# Mutating a minibinder against a CobQ/CobB/MinD/ParA nucleotide binding domain protein

Target sequence: MLTDDKRIRIITGHYGSGKTEFAVNYTMKLSQMGRKIAIADLDIVNVYFRSREKKKEMEAAGVMVIASSIEGAGLDVPAVSAAMTMPARERSFDYIVDLGGNDVGTMVLGRLKPILDPEEVDFFMVVNTYRPDTSTPEGVIEQMEKLECASGLKVTGFINNTNLIRETNAQCLFDGDAILREVTKQTGVAVRYVSYVEELMAEEVPLGLAGELFPMKLYMRQTWM

Starting binder: SDRDREKLEFVLAIVKLILQRMKEDDEGDEEAIESAKKIIELIKEILEKGINVKGVKKVVRELEKLAEKSPFYRLMLEYLIEILEKVIASN

Predicted starting complex, target first:
């Protein structure tokens, strides 16, 4: 259950992992459970919110988006700082940080690290094992180590997001599962979720996969164009 | 307190973001836009002159009015009200 995860969810992934689609789905699922949510990442806002309808959907759900548009809103330094740090201090918030290579993700993390309680943080790595850099257990571990070094955080769970987009089937999930089970064996880090776009699956999702099933909707418009 | 100021700065930041989005929307309500501008000025005054319960209660009342005018932002605005009620309770 999403409510069993730590209050602060820091979501990362390698190039082409699908981390942004996962982060948006995670946020929308929590909001539908009546949770008070802040999300920090400028790339999610800029990519997801190109569509007027999708922008309205997240905002109507009460999600407080801390985005690159912060600078365009005429905020001074104390307001920018508070926007990033208050959701981490205020325990009534669920706080989602989409950690990419962008300037805002780096700035948010830099402000958070001095105040983070490790017991309140999950650091999720989204993995697509059909991408070249993560197509082996050794490749996944190498990418994980790079992300841990760059962030100063330790991965607490994997997201099996192995897919072929429109051609995704049960075999894609099994292929990712086989690789990530070996990664778990070597690192002790479990697969937390198996994510898949529900409307694109032609078959029922198979039993026996590591991790909790995470059915997704497509929010990111450009992946299929 | 530092925590109370942080809460006010957070509310200020979110209302400014809401204002920006309302101005970008072709269907923006001029009355809602003016209400958001008023809230921003009230918060700035409190931050400059020091936290007082009467001032924060006035911000809460204006947030309630804005929530009635802006169904899209109603839930988000209600969350901001909850944050400010904690400021009131601690003073």
């Amino acid at each position: 259950m999403l409510t069993d995860d730590k209050r602060i969810r820091i979501i990362t992934g390698h190039y082409g992992s699908g981390k942004t689609e996962f982060a948006v789905n995670y946020t929308m699922k929590l909001s539908q459970m009546g949770r008070k949510i802040a999300i920090a990442d400028l790339d999610i806002v800029n990519v997801y919110f190109r569509s007027r309808e999708k922008k309205k959907e997240m905002e109507a759900a009460g999600v407080m988006v801390i985005a690159s548009s912060i600078e365009g809103a005429g905020l001074d330094v104390p307001a920018v700082s508070a926007a990033m740090t208050m959701p981490a201090r205020e325990r009534s918030f669920d706080y989602i940080v989409d950690l990419g290579g962008n300037d805002v993700g780096t700035m948010v993390l830099g402000r958070l690290k001095p105040i983070l309680d490790p017991e309140e943080v999950d650091f999720f790595m989204v993995v697509n094992t059909y991408r070249p850099d993560t197509s082996t257990p050794e490749g996944v571990i190498e990418q994980m180590e790079k992300l841990e070094c760059a962030s100063g955080l330790k991965v607490t769970g994997f997201i099996n997001n192995t897919n072929l987009i429109r051609e995704t089937n049960a075999q894609c999930l099994f292929d990712g599962d086989a690789i990530l089970r070996e990664v778990t064996k070597q690192t002790g880090v479990a697969v937390r979720y198996v994510s898949y776009v529900e409307e694109l699956m032609a078959e029922e999702v198979p039993l026996g996969l590591a991790g909790e099933l995470f059915p997704m909707k497509l929010y990111m418009r450009q992946t299929w164009m | 307190s530092d925590r109370d100021r942080e809460k006010l700065e957070f509310v200020l930041a979110i209302v400014k973001l809401i204002l920006q989005r309302m101005k970008e929307d072709d269907e923006g309500d001029e009355e809602a836009i003016e209400s958001a501008k008023k809230i921003i000025e009230l918060i700035k005054e409190i931050l400059e002159k020091g936290i007082n319960v009467k001032g924060v209660k006035k911000v809460v009342r204006e947030l309630e009015k804005l929530a009635e005018k802006s169904p899209f932002y109603r839930l988000m605005l209600e969350y901001l009200i909850e944050i400010l009620e904690k400021v009131i309770a601690s003073n």

All structures and binding changes here are computed predictions, not laboratory measurements.

## Trial 1: E82D and I83V

Q: On binder helix 4, E82 forms a salt bridge with target K36, and I83 touches target M86 and F93. What does shortening both do?

A: It is predicted to be very damaging. No reliable binding pose emerges, so contacts cannot explain why. The starting design remains the current lead.

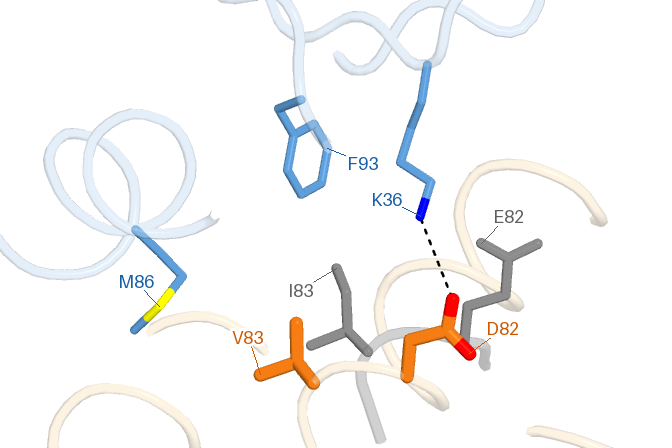
E82D and I83V, with old side chains gray, new ones orange, and target K36, M86 and F93 blue. Here and below, any dashes link polar atoms that lie close in one sampled model; the discussion ignores those that don't recur across predictions.

## Trial 2: I14F and Y79N

Q: I14 on helix 1 grazes target M64, while Y79 on helix 4 meets target K36 and M64. How do phenylalanine and asparagine compare?

A: The pair is predicted to boost binding and is kept. F14 lies against target M64, V65 and I66, while N79 touches target K36 and hydrogen-bonds to the G62 backbone. Fuller strand coverage, the new bond, or both may help.

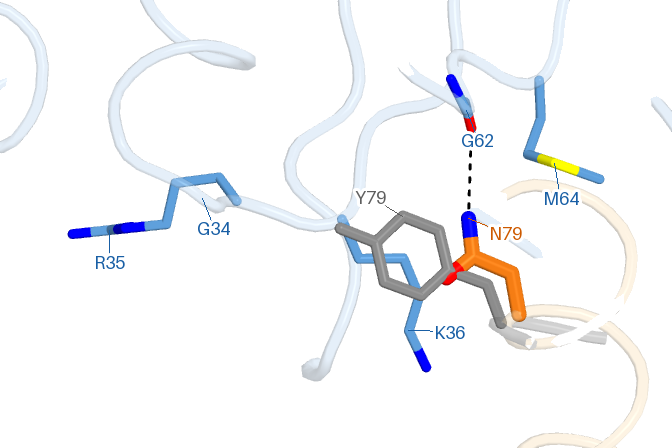
Y79N with target K36, G62 and M64.

## Trial 3: E9D and R21K

Q: On helix 1, E9 touches target P78 and A79 near acidic D76, and R21 pairs with target E59 near basic K55. Do charge-preserving mutations matter?

A: They are predicted to be tolerated, without gain, and are dropped. K21 keeps the salt bridge and avoids target K55, but D9 still sits near a like charge.

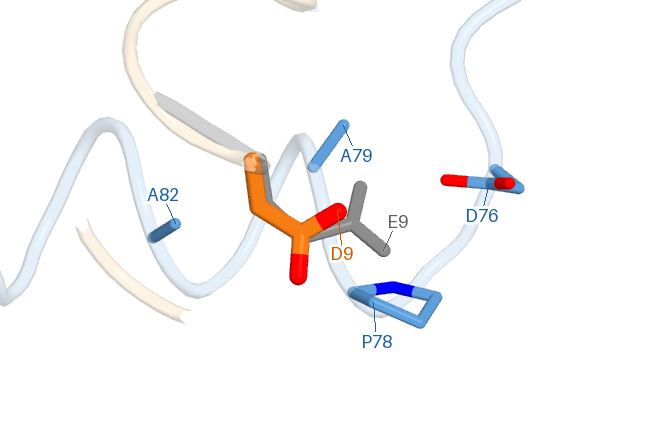
E9D with target D76, P78 and A79.

## Trial 4: E6D and N79E

Q: E6 on helix 1 bonds with target T85 and R89, and N79 with the target's G62 backbone. What if the first shortens and the second turns acidic?

A: The variant is predicted to bind far worse and is discarded. Without a dependable pose, the two effects cannot be separated.

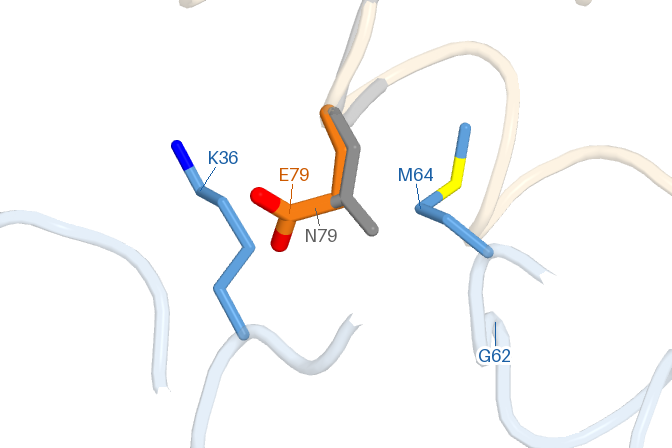
N79E overlaid on the earlier pose, with target K36, G62 and M64.

## Trial 5: K7N

Q: K7 on helix 1 rests against target M86. How does asparagine fare?

A: Predicted binding diminishes sharply, leaving no credible pose, so K7 stays. Asparagine may offer too little hydrocarbon for packing, and it suits helices poorly.

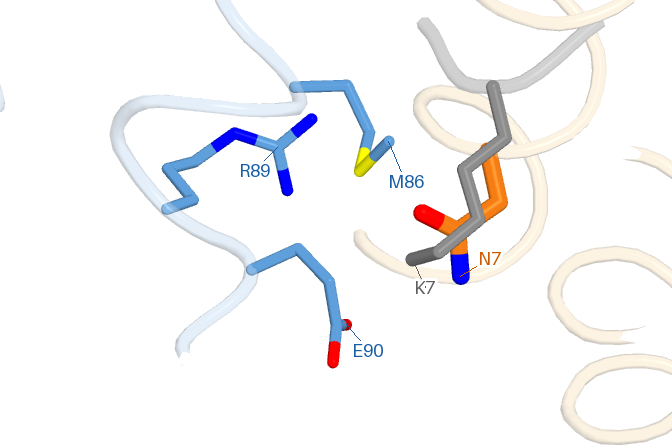
K7N with target M86, R89 and E90.

## Trial 6: A13K

Q: A13 on helix 1 touches target L75 and A79. What does lysine do here?

A: It is predicted to be severely damaging, and A13 stays. The pose becomes uncertain, plausibly because a long, charged side chain cannot fit this nonpolar spot.

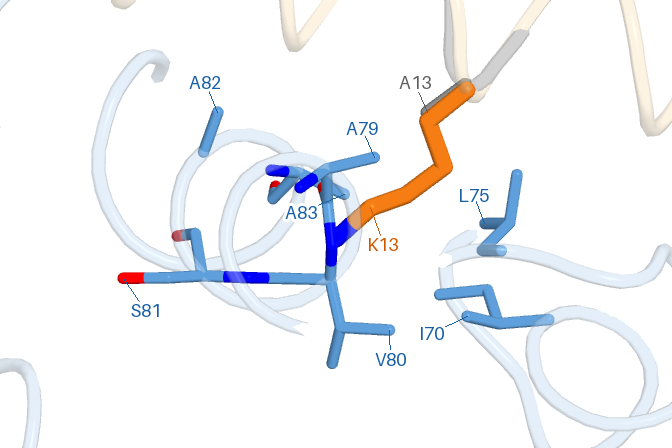
A13K overlaid on the earlier pose, with target I70, L75 and A79.

## Trial 7: M76H and N79L

Q: On helix 4, M76 contacts target E59, G62 and M64, and N79 bonds to target G62. What if polar and nonpolar trade places?

A: This design is predicted to bind worse and is set aside. H76 adds hydrogen bonds to the target's E59 and V63 backbone, while L79 touches target K36, M64 and F93 but loses the G62 bond. That loss, or burying histidine, may outweigh the gains.

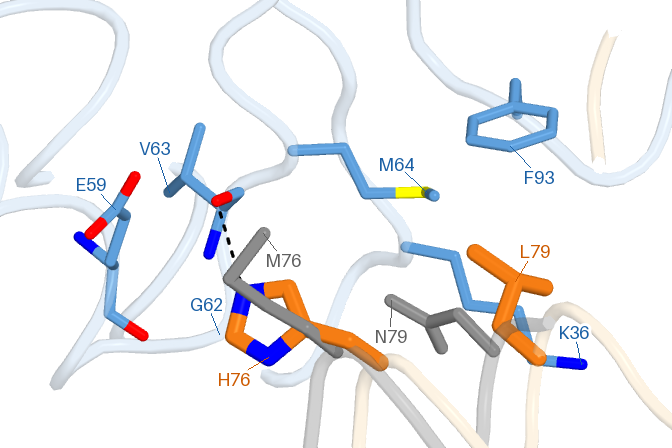
M76H and N79L with target K36, E59, G62, V63 and M64.

## Trial 8: E9Q and E82D

Q: Binder E9 lies near target D76, and binder E82 pairs with target K36. What follows from neutralizing one and shortening the other?

A: The combination is predicted to be advantageous and joins the current lead. Q9 still touches target P78 and A79, while D82 keeps its salt bridge and also rests against K36. Relieved repulsion is a plausible reason, though neither mutation is tested alone.

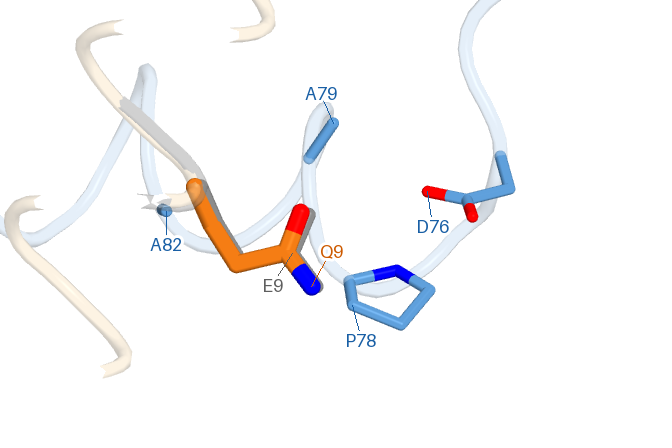
E9Q with target D76, P78 and A79.

## Trial 9: N79E

Q: Binder N79 touches target K36 and bonds to the G62 backbone. What does glutamate do on its own?

A: It is predicted to diminish binding greatly, with no trustworthy pose, so N79 stays. Despite the nearby lysine, a carboxylate probably sits badly against this backbone, bringing charge and no hydrogen to donate.

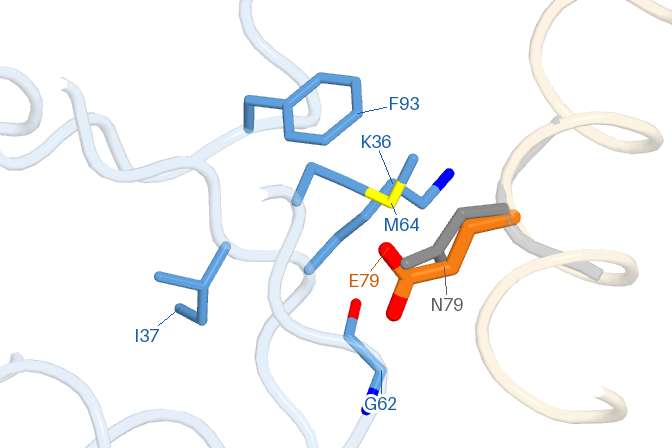
N79E overlaid on the earlier pose, with target K36, G62 and M64.

## Trial 10: R3H and F10Q

Q: On helix 1, R3 touches the like-charged target R89, and F10 sits among target M64, A83, M86, P87 and F93. How do histidine and glutamine fare?

A: Predicted binding is far worse, and both are rejected. The binder shifts, H3 makes no lasting contact, and Q10 reaches only target T85 and M86. Losing the aromatic ring from this hydrophobic patch is the likelier cause, but is not isolated.

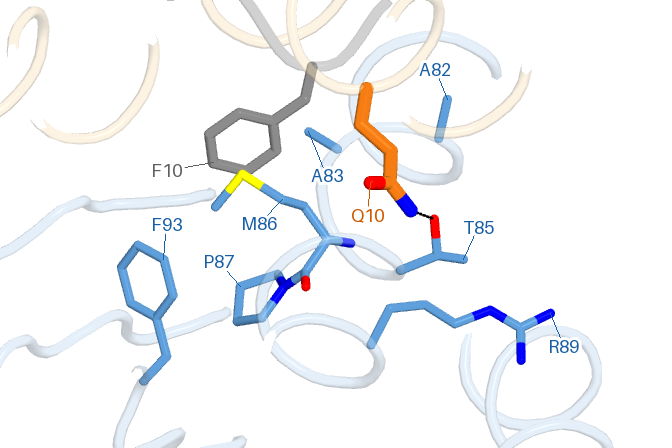
F10Q with target A83, T85, M86, P87 and F93.

## Trial 11: L84A

Q: L84 on helix 4 makes no consistent target contact. Does trimming it matter?

A: The variant is predicted to bind better and becomes the current lead. A84 also stays off the target, while binder R21 gains a hydrogen bond to target S69 and nears the like-charged R52. Local contacts do not explain the gain; the helices may settle differently.

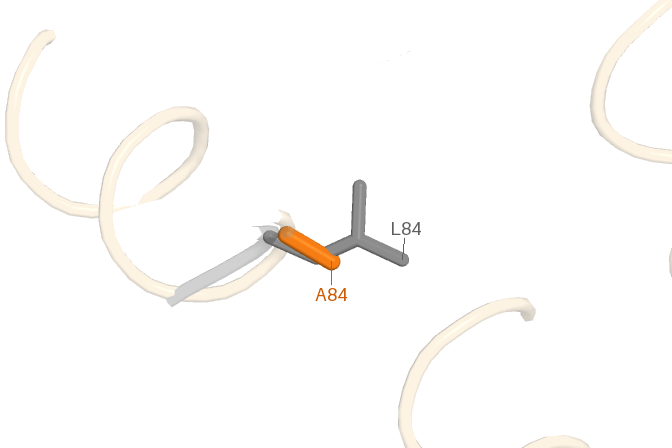
L84A, with no target residue near enough to show.

## Trial 12: E31K

Q: E31 on helix 2 has no stable target partner. What does reversing its charge do?

A: Predicted binding is essentially unchanged, probably because K31 does not engage the target either. The current lead stands.

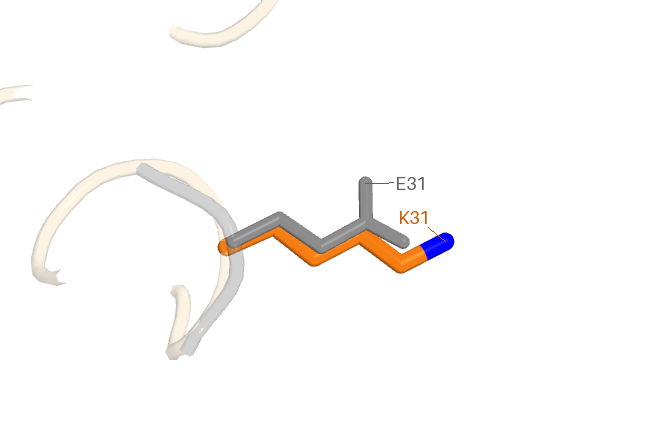
E31K, with no target residue close enough to draw.

## Trial 13: Q20K and I83V

Q: Q20 on helix 1 bonds to the target's G72 backbone and touches A73, while binder I83 meets target M86, E90 and F93. How do lysine and valine compare?

A: They are predicted to be tolerated, but bring no gain and are not kept. K20 trades the bond for packing against target G72 and A73. V83 retains target M86 and F93, which may suffice here.

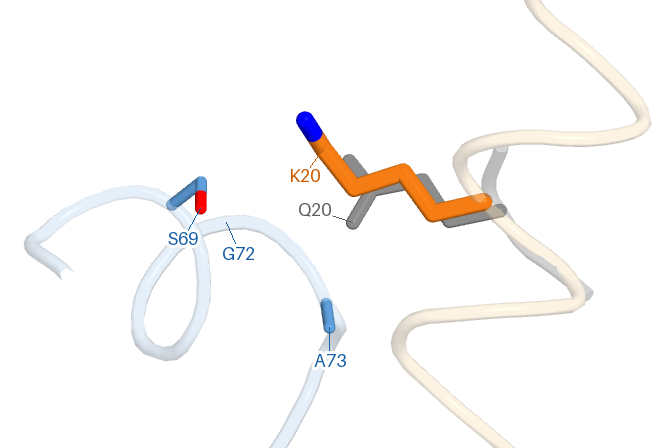
Q20K with target S69, G72 and A73.

## Trial 14: E6Y

Q: Binder E6 touches target A82 and M86, hydrogen-bonds to T85 and forms a salt bridge with R89. What does tyrosine do?

A: It is predicted to be damaging, so E6 stays. Y6 bonds to target S81 and T85, but the salt bridge disappears, and binder K7 leaves target M86. Those losses may outweigh the extra hydrogen bonds.

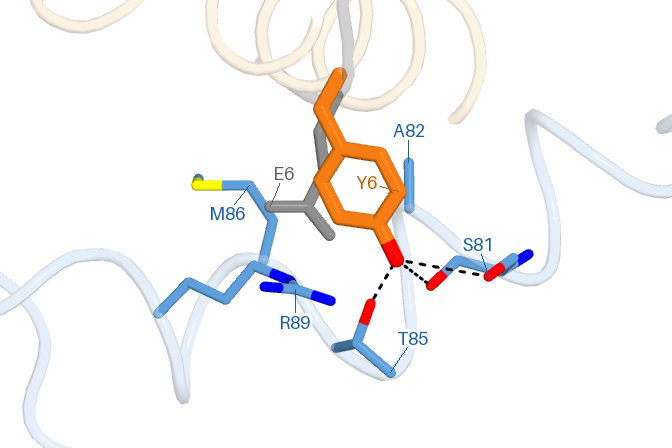
E6Y with target S81, T85, M86 and R89.

## Trial 15: K69Y and I83V

Q: K69 on helix 3 lacks a regular target contact, while binder I83 touches target M86, E90 and F93. What happens with tyrosine and valine?

A: The pair is predicted to be neutral and is not adopted. Y69 finds no partner, and V83 loses only target E90, apparently a dispensable contact.

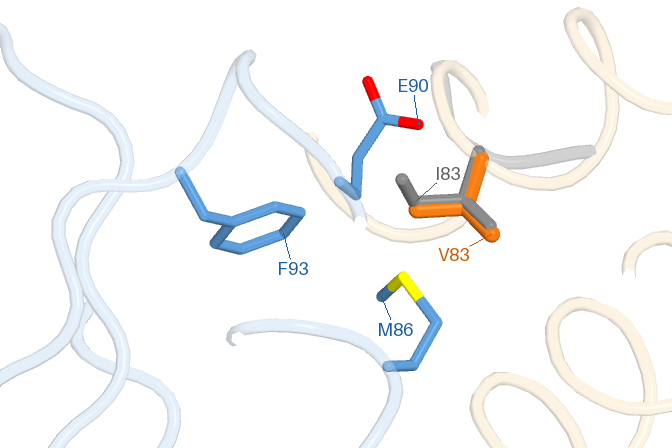
I83V with target M86, E90 and F93.

## The final design: E9Q, I14F, Y79N, E82D and L84A

The best design, from trial 11, is predicted to bind far better than the start, with a confidently modelled interface.

Final binder: SDRDREKLQFVLAFVKLILQRMKEDDEGDEEAIESAKKIIELIKEILEKGINVKGVKKVVRELEKLAEKSPFYRLMLENLIDIAEKVIASN

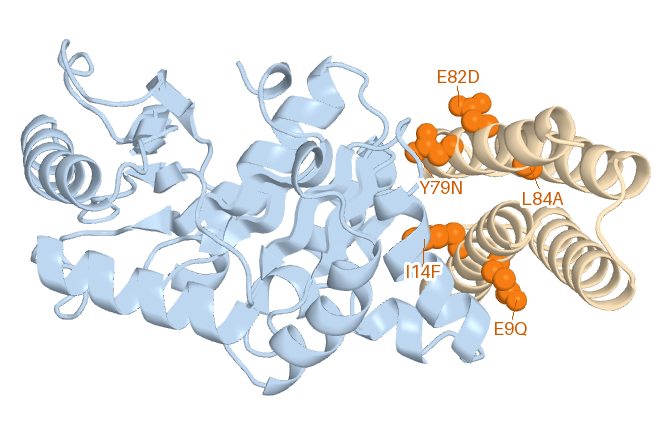
The final complex, with the target pale blue, the binder pale orange and mutated side chains as orange spheres.

## What this target wants

The predictions favor a hydrophobic center on binder helices 1 and 4: aromatic F10 and F14, with M76, L80 and I83, covering the target around M64, M86 and F93. They also favor a small residue at binder position 13 and lysine over asparagine at 7.

Around that center, they favor glutamate at 6 for target T85 and R89, asparagine at 79 for the target's G62 backbone, and neutral Q9 together with acidic D82. Away from the interface, alanine is preferred to leucine at 84.

Mutations to avoid, by these predictions, are E6Y, K7N, A13K, N79E and probably F10Q. Context matters too: E82D and I83V together are predicted to be very damaging in the starting design, yet each is accommodated in later combinations.